# Side-chain changes in a minibinder against a YejG family protein

The target is a YejG family protein from Erwiniaceae.

Target sequence: MVNTLQHSVVHRLPQRYHWCTGPVGQIIEAQTLNGLNSDDDLIGLRLLSHNGESAWETMHMIESALAEIQLVCSVAEWEGEPCLFVHRDDECAATCRLKSFGVGIAEPFLSDRSA

Starting binder sequence: SKSEASAEIPYLNPYNENNIKLLLQAVEEGLASGWSREEIIEIFEEAIEEYREFAENDKVDDELKKIAKDAIKEYEEIIKRLQ

Modelled complex:
Amino acid sequence: MVNTLQHSVVHRLPQRYHWCTGPVGQIIEAQTLNGLNSDDDLIGLRLLSHNGESAWETMHMIESALAEIQLVCSVAEWEGEPCLFVHRDDECAATCRLKSFGVGIAEPFLSDRSA
Amino acid sequence: SKSEASAEIPYLNPYNENNIKLLLQAVEEGLASGWSREEIIEIFEEAIEEYREFAENDKVDDELKKIAKDAIKEYEEIIKRLQ
């Protein structure tokens, strides 16, 4: 099985995201005001277990693992780090697929109380 | 001829102590950030419902259904500890 993903940990990011039209093509942006409808209601996963080039390599392996079960997902840079974005409707499939490779899912309980 | 080697069986532990540990860490972070136990329980109950719906979907592979059912057990364990 895929031992290279075993013991990896991803952080499920607390925001929702969507694709936006940028100058060269589609770019990722966090949704503001939470709960507004968007056609691209995405969740983001960020690696906690890897950094730098290793994080990019690991995220692409995760992207491939999700593609094997026909999930539409993309790795994109968010705040300087590789993150994987997948539709919210596919969150359960993605997390279960990652758990089957031994990937841990860290849940965030971030507060907006800090300014 | 008989069944082949055991290499086909994954070593994933669906009710994994690592998963429970990660969920407990998330609970601690939530409490430290000002979330109440009741708010955390509601979030986990929503996750359980989503995993339940996923596990009942006929298009989902049986291995993924099993992992979803084990995830439900993991969330239920956390809720039990919060109550």

Every structure and binding effect described here is predicted by computation, not measured.

## Binder helices facing target F109 and the R88–S100 stretch

Variant 1 makes the changes A26->G and E50->V in the starting design, the initial reference. As a result, predicted affinity falls sharply. In the reference, binder A26 in helix 1 rests against target F109, while binder E50 in helix 2 forms a salt bridge with target R88 near the like-charged target E91. The variant cannot be placed reliably, so its contacts are unknown. Glycine may loosen the helix, and valine gives up the attraction along with the repulsion.

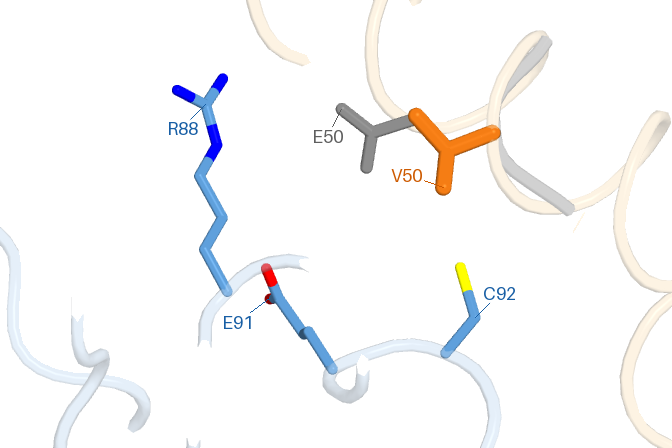
E50->V is shown with the old side chain in gray, the new one in orange, and target R88, E91 and C92 in blue. Each close-up shows one of several predicted models, with close polar atoms joined by dashes; the text follows the consensus of the predictions, so the two can differ.

Variant 2 carries I40->T and L64->Y, and its complex with the target is predicted to be much weaker than the reference complex. Binder I40 in helix 2 originally touches target F109, and binder L64 in helix 3 lies against target C96 and R97. No dependable pose emerges. Threonine may be too small and polar for the first site, or tyrosine too bulky for the second.

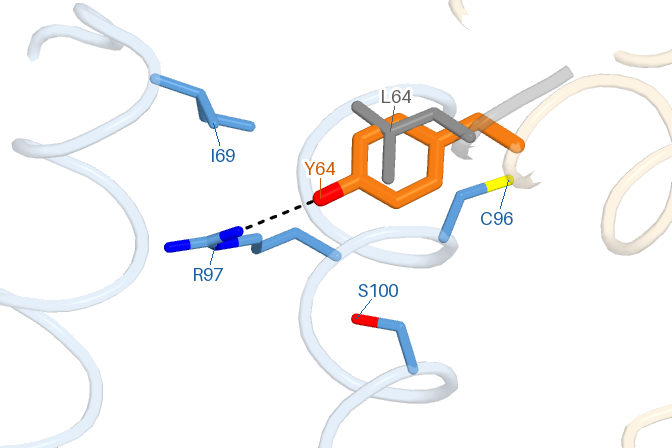
L64->Y is shown beside target I69, C96, R97 and S100.

Flagging A26->M with Y51->F, variant 3: expected to bind far more loosely than the reference. Methionine puts a long side chain where binder A26 meets target F109. Binder Y51 in helix 2 packs against target C92 and C96 and hydrogen-bonds to target T95, and phenylalanine lacks the hydroxyl for that bond. Crowding or the missing hydroxyl could be responsible, but the pose is too uncertain to tell.

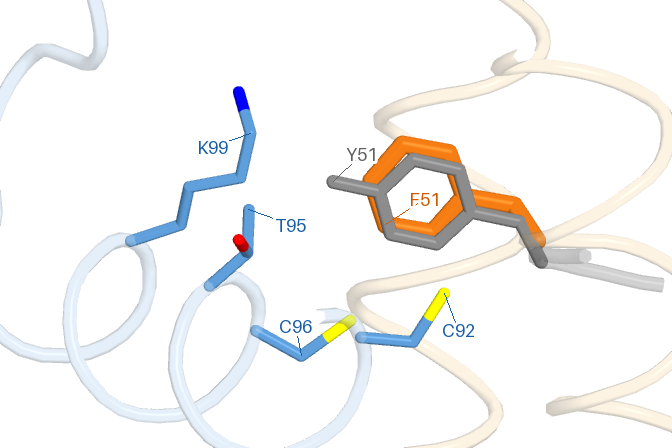
Y51->F appears with target C92, T95, C96 and K99.

As a result of F44->H and E74->I in variant 4, computed affinity decreases. Binder F44 in helix 2 packs against target F109 in the reference, and binder E74 in helix 3 pairs with the charge of target K99. Neither replacement keeps a lasting contact. The binder shifts, its Y51 gaining a hydrogen bond to target K99 as its I67 leaves that lysine. The new bond apparently does not cover the losses.

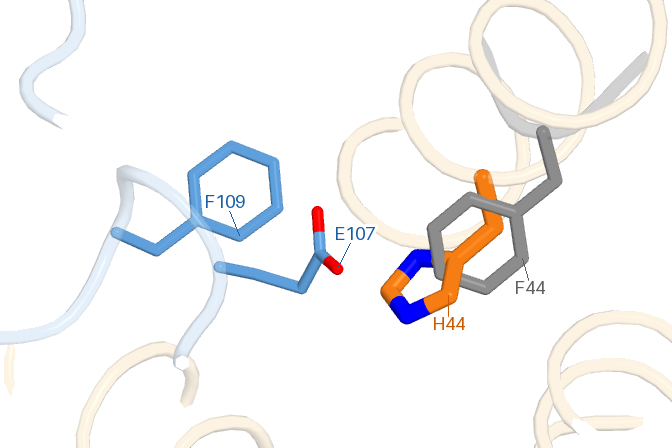
F44->H is drawn with target E107 and F109.

Variant 5, with E29->A and Y51->L, is predicted to hold the target much less tightly than the reference does. Binder E29 in helix 1 has no regular partner on the target, which casts suspicion on position 51. Leucine offers neither a ring for target C92 and C96 nor a hydroxyl for target T95. Without a trustworthy pose, and with two changes at once, this remains an inference.

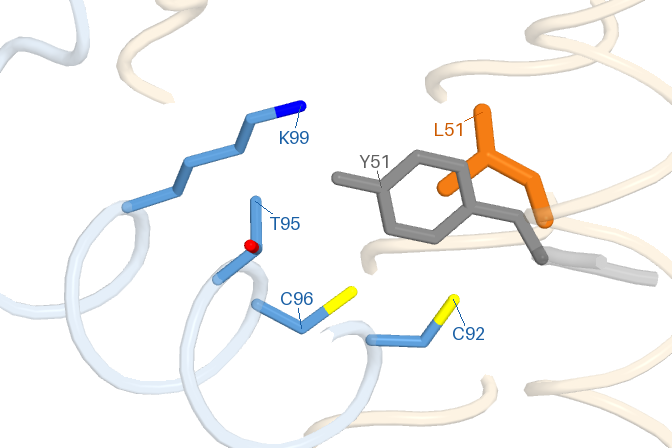
Y51->L is shown among target C92, T95, C96 and K99.

Flagging F54->Q with I67->L, variant 6: predicted to be far looser than the reference, which is still the starting design. Binder F54 in helix 2 covers target C92, A93 and C96, and binder I67 in helix 3 fits against target C96, K99 and S100. The variant finds no convincing placement. Polar glutamine is plausibly a poor cover for a nonpolar patch, though leucine's different branching may also matter.

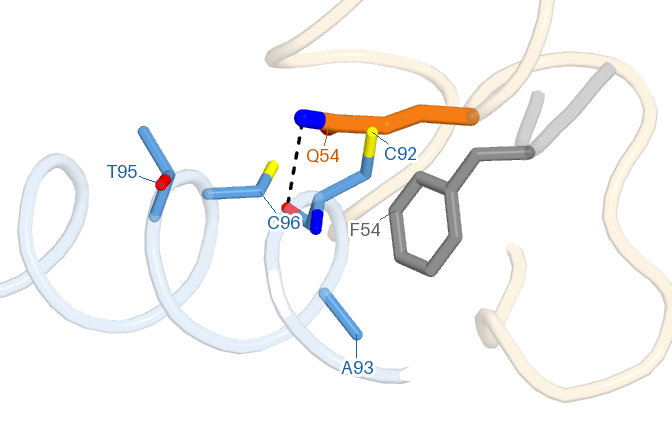
F54->Q appears beside target C92, A93, T95 and C96.

## Around target K99, I105 and the E107–S111 loop

With G34->D and I43->Y in variant 7, predicted affinity increases. In helix 2, binder I43 touches only target F109, whereas Y43 lies along target E107, P108 and F109 and hydrogen-bonds to E107. Binder G34, in a loop, grazes target R113, and D34 has no persistent contact. The broad ring and its hydroxyl seem the likelier source of the gain, although the pose also moves. Both changes are carried forward in the new reference.

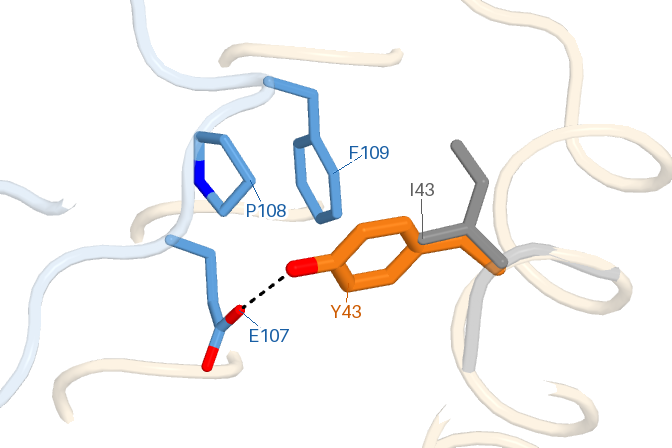
I43->Y is shown with target E107, P108 and F109.

Variant 8 adds N19->Q and S33->A, both in helix 1, and its complex is modelled as tighter than the reference complex. Binder N19 only brushes target K99. Q19, one methylene longer, packs against target K99 and I105 and hydrogen-bonds to the I105 backbone, so the extra reach may be what helps. Binder A33 lightly touches target S111 and R113, where serine has no settled contact.

The pose adjusts as well: binder L22 gains target V9 and I105, and binder E29 gains target F109. Binder A26 and W35 both leave that ring, and A26 also leaves target L110. This variant becomes the reference.

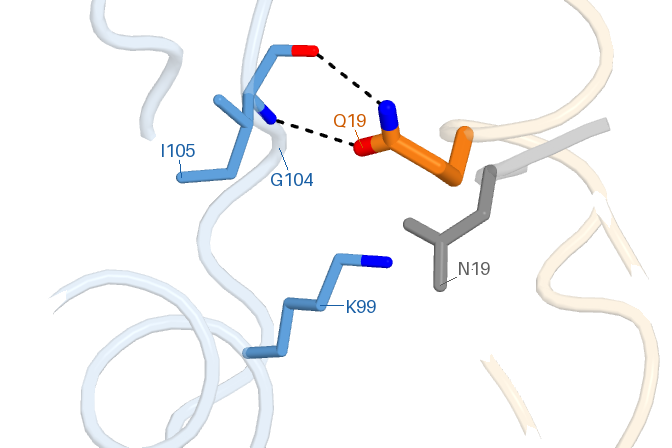
N19->Q is drawn beside target K99, G104 and I105.

Flagging L23->E with D34->A, variant 9: computed to bind much more loosely than the reference. Binder L23 in helix 1 rests on target E107, while binder D34 skims target R113 in the current pose. The variant's own placement is unreliable. A glutamate at position 23 would plausibly repel target E107, and alanine may remove a weak attraction to the arginine.

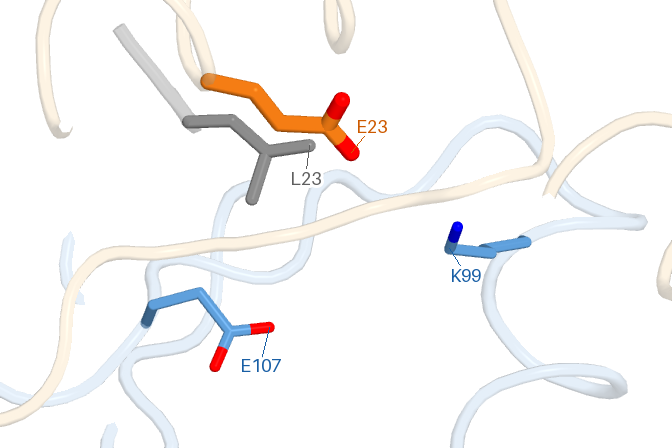
L23->E is shown with target K99 and E107, with the variant laid onto the earlier design's pose.

As a result of L64->M and E74->W in variant 10, predicted affinity drops steeply. Flexible methionine replaces the leucine against target C96 and R97, and bulky tryptophan cannot keep the salt bridge to target K99. Either could unsettle helix 3 at the interface, but there is no credible pose to check.

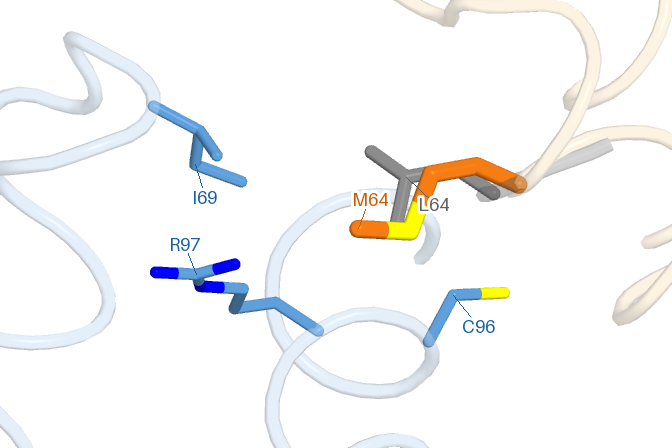
L64->M appears with target I69, C96 and R97, with the variant superimposed on the earlier design's pose.

## Target H7, V9 and G104 and the neighboring surfaces

Variant 11 carries N18->F and A71->T, and it is predicted to bind the target more tightly than the reference does. Binder N18 in helix 1 has no stable contact, but F18 covers target H7, V9 and G104. In helix 3, binder A71 scarcely reaches target K99, while T71 hydrogen-bonds to it. Newly buried surface and the added bond may both contribute.

As the binder resettles, its A26 and W35 regain target F109, its E29 leaves that ring, and its Y43 picks up packing with target E107. Binder L22 loses target I105 and A106. Both changes stay in the new reference.

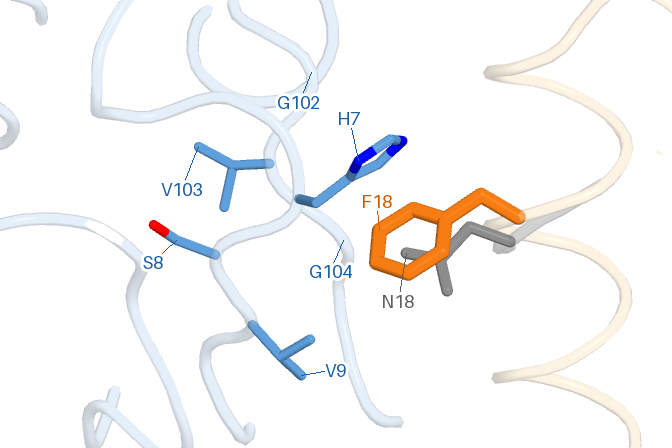
N18->F is shown with target H7, S8, V9, G102, V103 and G104.

Flagging T71->E with E74->Y, variant 12: expected to be looser than the reference. There, target K99 has both a hydrogen bond with binder T71 and a salt bridge with binder E74. Now binder E71 packs against the lysine and takes over the bridge, while Y74 makes no sustained contact. Binder Y51 also slips off target T95. A single relocated acid appears to serve less well than the threonine and glutamate together.

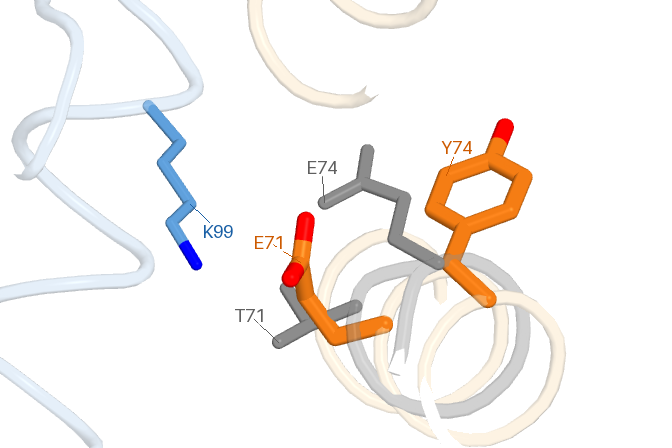
T71->E and E74->Y are drawn with target K99.

After Y15->V and Y43->S in variant 13, computed affinity roughly holds. In helix 1, binder V15 touches target G102 just as the tyrosine does. Binder S43 gives up the hydrogen bond and packing along target E107 to F109, keeping only a glancing touch on F109. Binder A26 and W35 leave that ring too, and W35 meets target R113. The contacts do not explain why so much loss costs so little. The reference is unchanged.

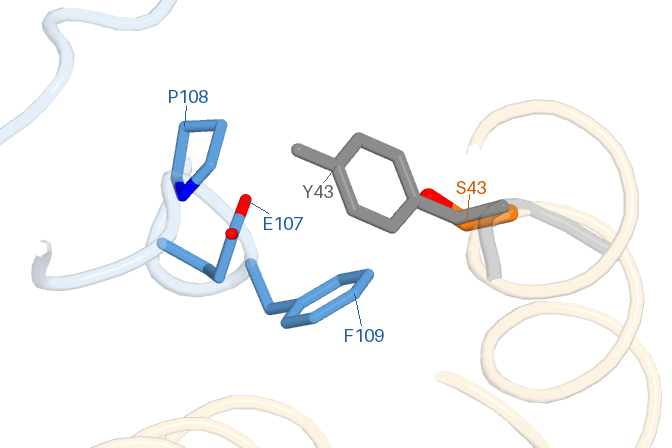
Y43->S appears beside target E107, P108 and F109.

Variant 14, with F18->H and Y51->I, forms a complex predicted to be weaker than the reference complex. Binder H18 only grazes target H7 and V9, where phenylalanine covers both and target G104. Binder I51 hardly reaches target C92, where tyrosine spans target C92, T95 and C96. Elsewhere, target R113 gains a backbone hydrogen bond with binder D34 and a salt bridge with binder E39, and binder Y43 hydrogen-bonds to target R12. These polar links seem not to replace the aromatic packing.

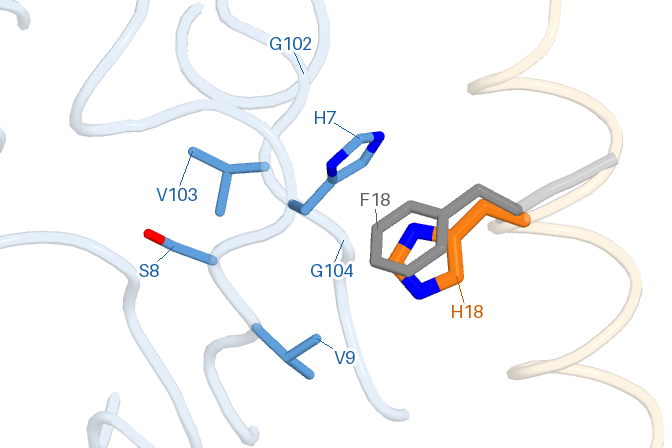
F18->H is shown with target H7, S8, V9, G102, V103 and G104.

Flagging L22->V with Y43->R, variant 15: probably indistinguishable from the reference in predicted binding, and not carried forward. In helix 1, binder V22 keeps target V9 and trades target G104 for A106. Binder R43 replaces the tyrosine's packing and hydrogen bond with a salt bridge to target E107, but sits near the positive target R12. Attraction and repulsion may partly cancel. Binder Y51 also loses its packing with target T95.

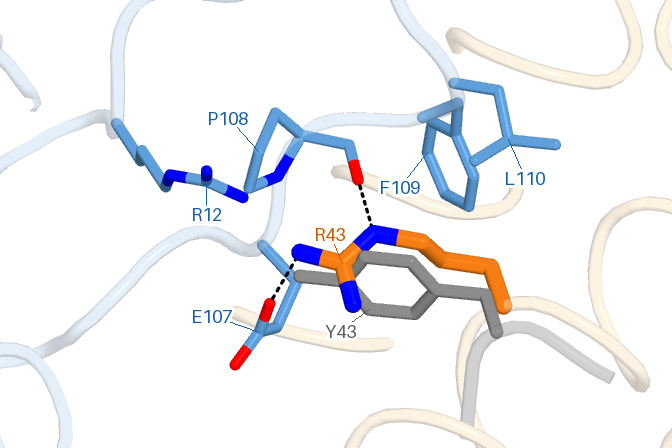
Y43->R is drawn with target R12, E107, P108, F109 and L110.

With Y15->P and L22->V in variant 16, predicted affinity stays about level, and the reference stands. Binder P15 loses the tyrosine's contact with target G102. Binder V22 keeps target V9 and G104 and adds I105 and A106. The effects could offset each other, but variants 13 and 15 suggest that both positions are simply tolerant.

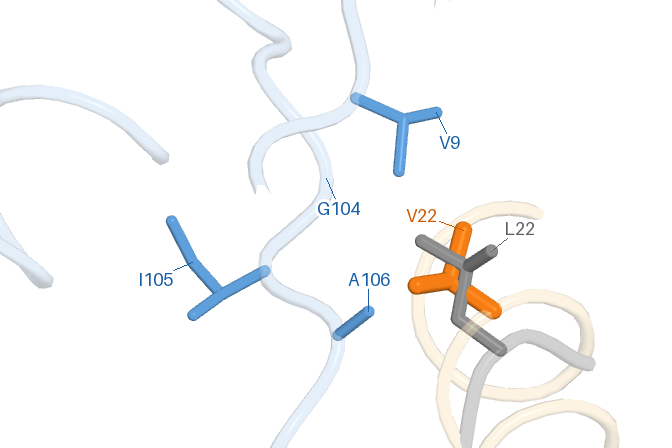
L22->V appears with target V9, G104, I105 and A106.

## The whole interface

The best design is variant 11, which is predicted to bind far more tightly than the start. It accumulates N18->F, N19->Q, S33->A, G34->D, I43->Y and A71->T.

Final binder sequence: SKSEASAEIPYLNPYNEFQIKLLLQAVEEGLAADWSREEIIEYFEEAIEEYREFAENDKVDDELKKIAKDTIKEYEEIIKRLQ

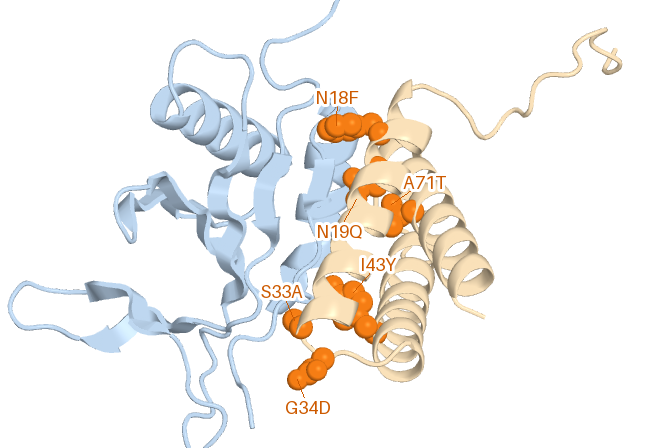
The final complex is shown with the target in pale blue, the binder in pale orange, and side chains that differ from the start as orange spheres.

Because the changes come in pairs, preferences at single positions are inferences. Against the target helix from C92 to S100, the predictions favor aromatic binder Y51 and F54 beside aliphatic L64 and I67. Every variant that alters one of these fares worse, even when the substitution is conservative. Around target K99, they favor polar partners on the binder: a hydroxyl at 71, an acid at 74, and a glutamine at 19 that also reaches the backbone of target I105. Over target H7, V9 and G104, they favor a nonpolar ring at binder position 18.

Target F109 appears to want a hydrophobic surround, supplied by binder A26, W35, I40 and F44. Binder Y43 extends that surface, yet variants with serine or arginine there do about as well in the final background. Binder positions 15 and 22 also leave room for choice.

The predictions argue against glycine or a long side chain at binder position 26, more polar residues at 18, 40, 44 or 54, an acid at 23 facing target E107, and giving up the charge at 74. Overall, they favor keeping the nonpolar packing intact and extending it, with polar groups placed where they meet a specific partner.